A nanobody against a helical surface of an alligator NLRP3-like protein

The surface covered by the starting nanobody lies mainly along a helix near the end of the target chain, where an aspartate and a serine sit among hydrophobic side chains. The target is NACHT, LRR and PYD domains-containing protein 3-like isoform X4 from Alligator mississippiensis, possibly just one domain of it. All structures and changes in binding described here are predictions, not measurements.

Target sequence: MSMDRRCADLESSLKHLGKAELKEFKVKLNKYKPQGGFQPVLWSELESADTLDIVRVLRGHFVEPYALQVAADIMALINKKDLESTLRQAHDLISIEAVQLR

Starting nanobody: QVQLVESGGGLVQAGGSLRLSCAASGSKFPIKLMGWYRQAPGKQRDFLAVIGTTRITKYADSVKGRFTISRDNAKNTAYLQMNSLKVEDTAVYYCAAITPTDIELIYWGQGTQVTVSS

Here is the predicted structure of the unmutated complex.
Amino acid sequence: MSMDRRCADLESSLKHLGKAELKEFKVKLNKYKPQGGFQPVLWSELESADTLDIVRVLRGHFVEPYALQVAADIMALINKKDLESTLRQAHDLISIEAVQLR
Amino acid sequence: QVQLVESGGGLVQAGGSLRLSCAASGSKFPIKLMGWYRQAPGKQRDFLAVIGTTRITKYADSVKGRFTISRDNAKNTAYLQMNSLKVEDTAVYYCAAITPTDIELIYWGQGTQVTVSS
């Protein structure tokens, strides 16, 4: 699975959010407490962000594959379970491919 | 900090079945990847199977169709169902907890012996 497909999964998932849901995503992302070694996302980075801006923010702050996990966690918080599932499956696939399986 | 305990190994006749279990402790959350490996005497440790939290799996070609990995996320436990066992499957079987974004965090169990008699 190429890096372009993993970016497409993140982008396509965010595009399924309506305007109110995207605002809720931004609020939850701003309040998200990432694992050690990563910095929180500031509201100034999100306030005027469109879908592509948010993809860039997630990738820049968290790198992949962690960006996918963060997005999945946020989709769970805003009750978008189908999008959460899609992102968690993408994260599993990338994680399995990243492991040296002998 | 993660601890793994394998069980279910033993002696079985060729053609038989065994089910291995691996219980993980020391993590608040489901282990991202859980896997099974084996090591026969005088050989390197071989990959067998891995499973993610959404139950997506990958298998080594040598065991595809005979072995099935599964997991219970609530118990943080992985299982390996081994069918149609062959003498060549004799080995110490190891559970692994794998965190792919952190290359130093592969946790191994103590291993469980599986012996397949003809």
């Amino acid at each position: 699975m190429s890096m372009d497909r993993r970016c497409a999964d993140l982008e396509s998932s965010l595009k399924h959010l309506g305007k109110a849901e995207l605002k809720e995503f931004k609020v939850k992302l701003n309040k998200y407490k990432p694992q050690g070694g990563f910095q929180p996302v500031l509201w100034s980075e999100l306030e005027s962000a469109d879908t592509l801006d948010i993809v860039r923010v997630l990738r820049g702050h968290f790198v992949e594959p962690y960006a996918l996990q963060v997005a999945a966690d946020i989709m769970a918080l805003i009750n978008k379970k189908d999008l959460e599932s899609t992102l968690r499956q993408a994260h599993d696939l990338i994680s399995i491919e990243a492991v040296q399986l002998r | 900090q993660v601890q793994l305990v394998e069980s279910g190994g033993g002696l079985v006749q060729a053609g038989g079945s065994l089910r291995l279990s691996c219980a993980a402790s020391g993590s608040k959350f489901p282990i991202k990847l859980m896997g099974w490996y084996r090591q026969a005497p005088g050989k390197q440790r071989d990959f067998l199977a891995v499973i993610g939290t959404t139950r997506i799996t990958k298998y080594a070609d040598s065991v595809k169709g005979r072995f099935t990995i599964s997991r219970d996320n609530a118990k943080n436990t992985a299982y390996l169902q081994m069918n149609s066992l062959k003498v060549e499957d004799t080995a110490v079987y190891y559970c692994a907890a794998i965190t792919p974004t952190d290359i130093e965090l592969i946790y191994w169990g103590q291993g469980t012996q599986v012996t397949v008699s003809s």

Numbering runs sequentially along each chain rather than by an antibody scheme, and residues belong to the nanobody unless assigned to the target. At the start, target D92 forms a salt bridge with K32 in CDR1 and hydrogen bonds with T53 and T54 in CDR2. Further along the helix, L33, V50 and K58 rest against target I96. Each mutant is compared with the parent sequence, meaning the best design so far, and its replacements are kept only where stated.

The mutant L33F, T53S, I56L scores far below the parent sequence. In the parent, L33 lies against target S95, I96 and V99, T53 bonds to target D92, and I56 meets target Q89 and L93. The mutant cannot be placed reliably, and the three effects cannot be separated.

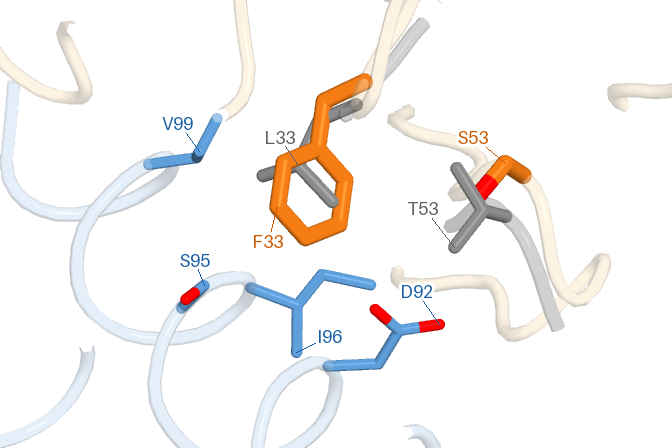
L33F and T53S near target D92, S95, I96 and V99, with old side chains gray, new ones orange and target residues blue. Throughout, dashed lines are the polar contacts of just the one model drawn; the text counts only contacts that most of the models share.

Combining G52A, R55Y and K58Q in CDR2 gives a mutant that scores below the parent. G52 and R55 originally just graze target D92, while K58 leans on target I96. No dependable model of the new complex shows which replacement matters.

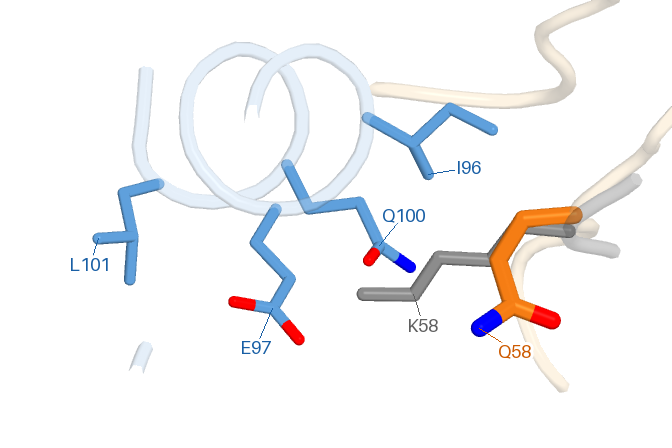
K58Q beside target I96, E97, Q100 and L101.

I56W alone scores far below the parent. The isoleucine fits against target Q89 and L93, whereas the tryptophan mutant has no clear placement. An indole ring is plausibly too bulky for this part of CDR2.

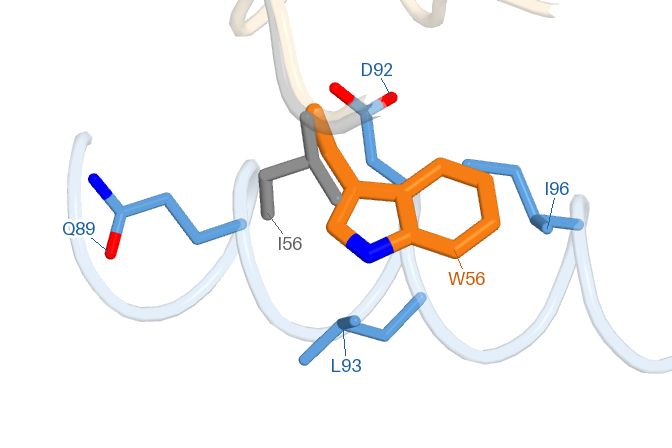
I56W laid onto the parent's pose, with target Q89, D92, L93 and I96.

With G52Y, the design scores far below the parent. The glycine lightly touches target D92 and I96, and the mutant's position is uncertain. Having no side chain, glycine may let CDR2 approach the helix more closely than tyrosine can.

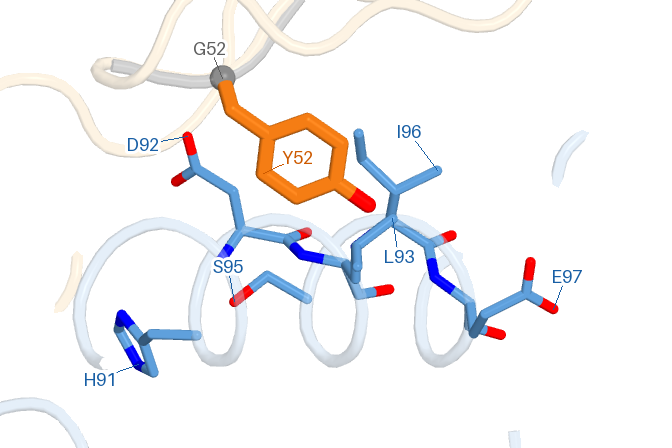
G52Y laid onto the parent's pose, near target D92, S95 and I96.

The CDR1 replacement P30S scores above the parent and is carried forward. Proline has no lasting contact, while serine brushes target Q35 and Q69. In CDR3, P100 gains contact with target Y66, and T101 with target F38. Removing the proline's backbone constraint may help both loops settle onto this neighbouring surface.

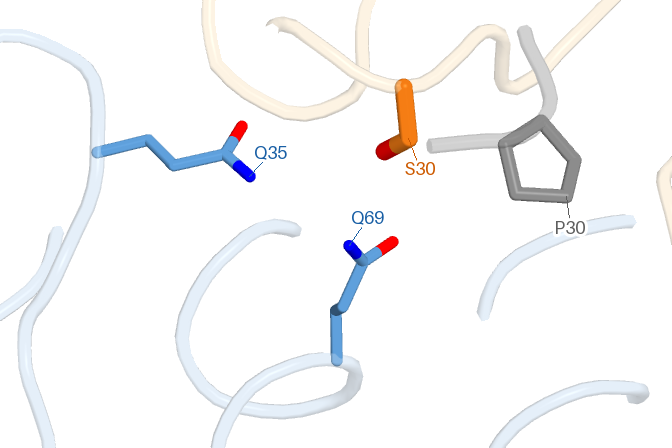
P30S near target Q35 and Q69, with the earlier binder laid onto the new pose.

Together, L33S, T53L and I103V score below the new parent. S33 trades the leucine's hydrophobic coverage for hydrogen bonds to target S95 and the backbone of target I96. L53 keeps its backbone bond to target D92 but lacks the hydroxyl for the side-chain bond, and V103 in CDR3 touches target P65 as isoleucine does. The missing bond is a possible cost, although this mutant does not isolate it.

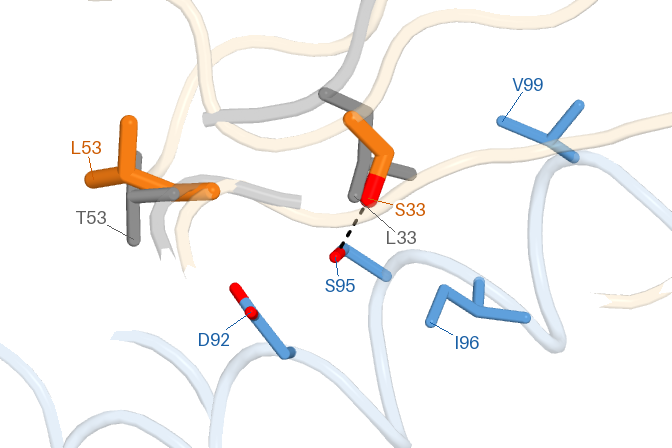
L33S and T53L with target D92, S95, I96 and V99.

E104D, in CDR3, scores about level with the parent. A faint contact with target R102 becomes a backbone hydrogen bond, while elsewhere K32 loses its bond to target H91. The gains and losses may cancel.

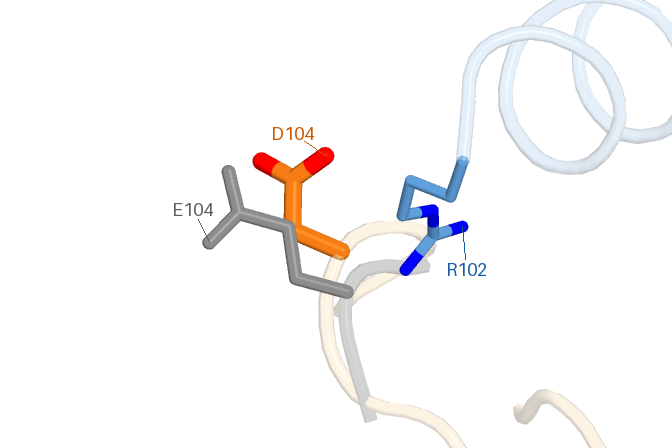
E104D beside target R102.

The G52R mutant scores far below the parent. Glycine's slight contact with target D92 disappears, arginine finds no steady partner, and the nanobody sits differently on the target. A nearby aspartate might seem to invite a positive charge, but space appears to matter more here.

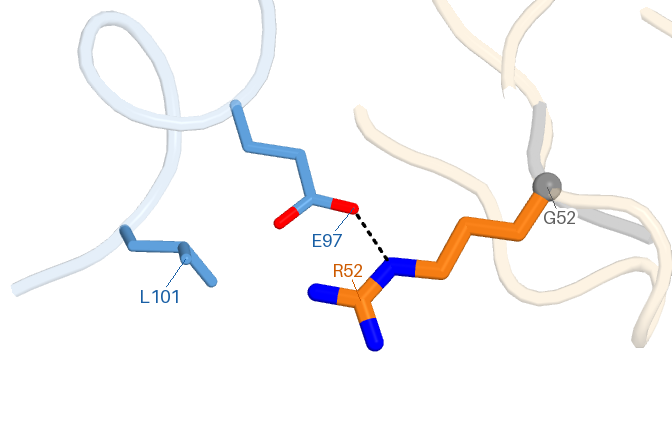
G52R with target E97 and L101, the earlier binder laid onto the new pose.

T53W scores below the parent. Like leucine, tryptophan retains the backbone hydrogen bond to target D92 and loses the side-chain one. K32 and I56 also stop packing against that aspartate, suggesting that the large ring disturbs the fit around it.

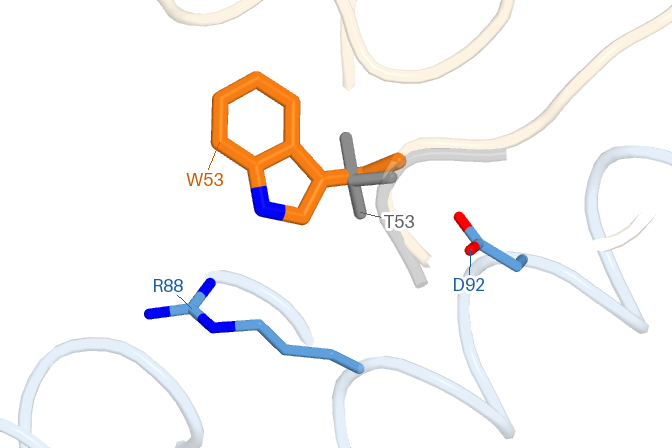
T53W near target R88 and D92.

Three CDR3 replacements, P100V, T101V and I103V, score above the parent, and all are kept. V100 preserves proline's contacts with target Y66 and Q69 and adds packing and a backbone hydrogen bond to target H91. Unlike proline, valine has a backbone NH to donate. V101 stays on the aromatic rings of target F38 and Y66 but leaves target Q35 and G36. V103 still meets target P65, now reaches target S95 and A98, and bonds through its backbone to target R102. S30 also gains hydrogen bonds to target Q35. The loops seem better seated, but the credit belongs to the three as a set.

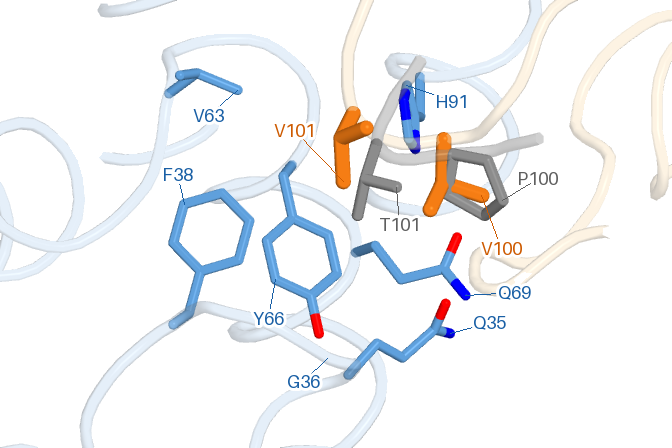
P100V and T101V among target Q35, F38, Y66, Q69 and H91.

A mutant carrying L33I, T54V and V100R scores far below this parent. I33 keeps the contacts with target S95 and I96 and adds target V99. V54 resembles threonine in shape but cannot make its side-chain bond to target D92. R100 leaves target Y66, Q69 and H91 for target Q35, G36 and F38. The nanobody shifts and S30 loses its bonds to target Q35, so several losses may contribute.

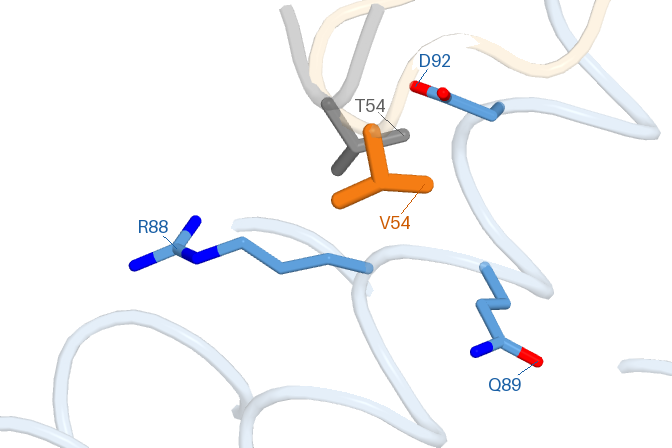
T54V against target R88, Q89 and D92.

On its own, T53Y scores far below the parent. Tyrosine gains contact with target R88 but retains only the backbone bond to target D92, and hydrogen bonds from S30 and K32 are lost. Its hydroxyl presumably lies too far from the backbone to stand in for threonine's.

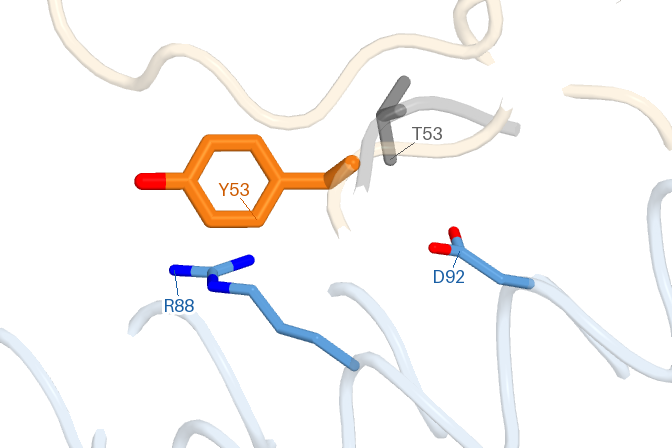
T53Y near target R88 and D92.

The combination S30G, L33F and T54K scores far below the parent. It removes the hydroxyls that bond to target Q35 and D92 and enlarges the side chain facing target S95 and I96. Any of these could hurt, and no trustworthy structure distinguishes them.

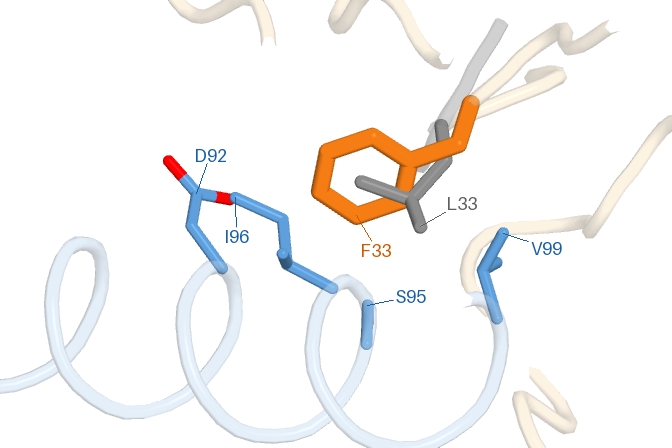
L33F with target D92, S95, I96 and V99.

When G52H, V101L and V103Q are introduced, the mutant scores far below the parent. The parent's glycine skims target D92, and the two valines cover target F38, Y66, P65, S95 and A98. The new contacts are uncertain. Crowding at position 52 would fit the earlier mutants, though the CDR3 replacements may contribute.

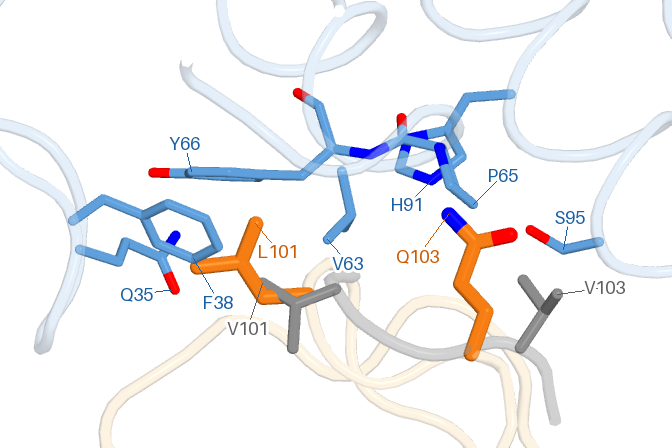
V101L and V103Q laid onto the parent's pose, near target F38, P65, Y66 and S95.

L33S by itself scores above the parent and joins the parent sequence. Where leucine presses on target S95 and I96, serine hydrogen-bonds to target S95. Framework residue Y37 also gains packing against target V99 and a bond to its backbone. A small polar residue seems to suit the serine opposite and may let the framework approach. The earlier setback with L33S therefore probably reflects its companion replacements or its different parent.

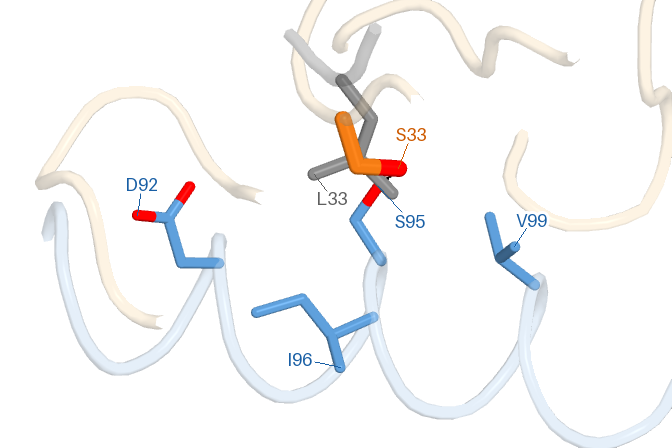
L33S facing target D92, S95, I96 and V99.

In this background, E104D scores much the same as the parent. The shorter side chain loses a salt bridge to target R102, while the backbone hydrogen bond persists. The bridge apparently adds little to predicted binding, and E104 stays.

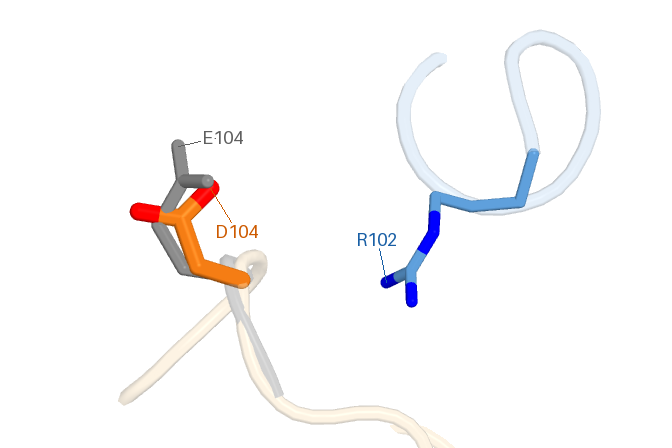
E104D and target R102.

F29L in CDR1 scores on a par with the parent. Phenylalanine spans target Q35, G36 and F38, whereas leucine reaches only the first. New contacts from V101 and V103 may compensate, or the ring may matter little.

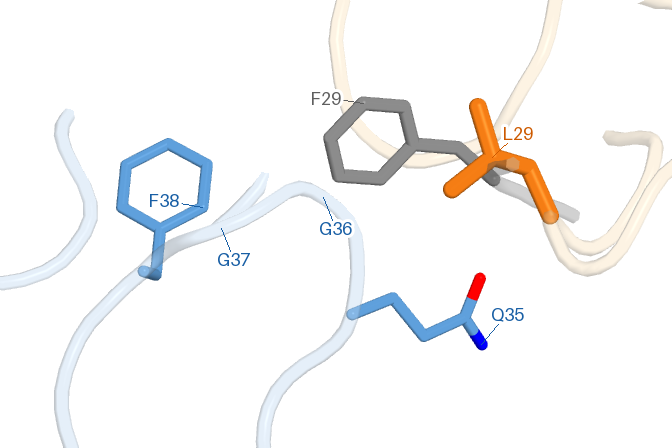
F29L beside target Q35, G36, G37 and F38.

The replacements T54I, I56V and I106L together score below the parent. I54 preserves threonine's packing but loses its side-chain bond to target D92. V56 exchanges target Q89 and L93 for target D92, and L106 in CDR3 adds target V99 to its contact with target R102. The CDR2 losses are a plausible cause, though neither is tested alone.

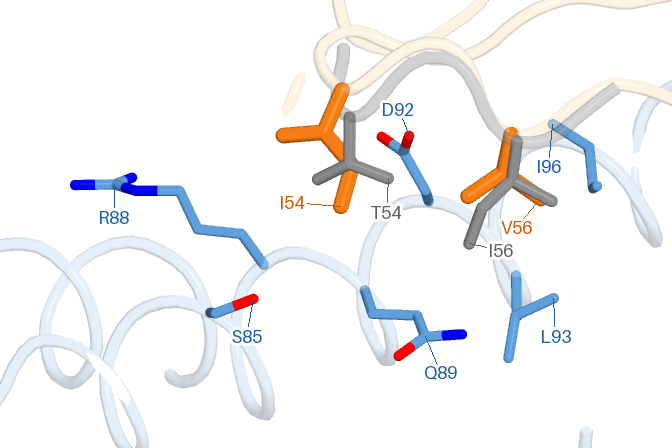
T54I and I56V along target R88, Q89, D92, L93 and I96.

The best design overall carries P30S, L33S, P100V, T101V and I103V, and scores far above the starting nanobody in predicted binding.

Final nanobody: QVQLVESGGGLVQAGGSLRLSCAASGSKFSIKSMGWYRQAPGKQRDFLAVIGTTRITKYADSVKGRFTISRDNAKNTAYLQMNSLKVEDTAVYYCAAITVVDVELIYWGQGTQVTVSS

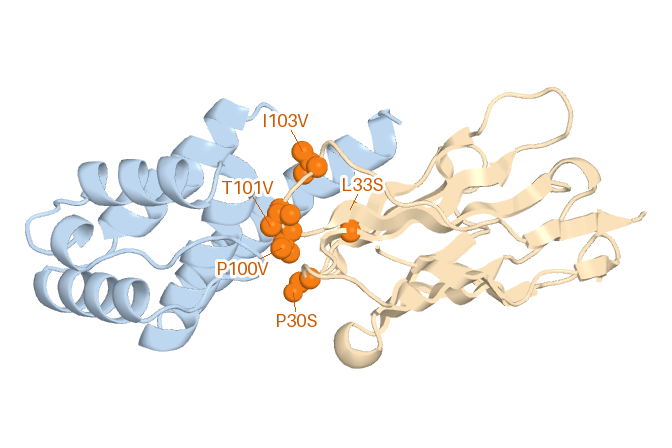
The final complex, with the target pale blue, the nanobody pale orange and side chains that differ from the start as orange spheres.

The predictions favor a binder that surrounds target D92 with a salt bridge from K32 and hydrogen bonds from T53 and T54. Single replacements support threonine at 53, while the evidence at 54 comes only from combinations. Beside these, the preferred residues are glycine at 52, apparently for clearance, and isoleucine at 56 against target Q89, L93 and I96. Serines at 30 and 33 supply small polar partners for target Q35 and S95. In CDR3, valines at 100, 101 and 103 are favored as a group, covering target F38, Y66, H91 and I94 in the final model.

Position 29 tolerates leucine, and 104 tolerates aspartate. The predictions argue against bulky side chains at 52, aromatic rings at 53 and tryptophan at 56. Less certainly, because these appear only alongside other replacements, they also disfavor phenylalanine at 33, arginine at 100 and loss of the hydroxyl at 54.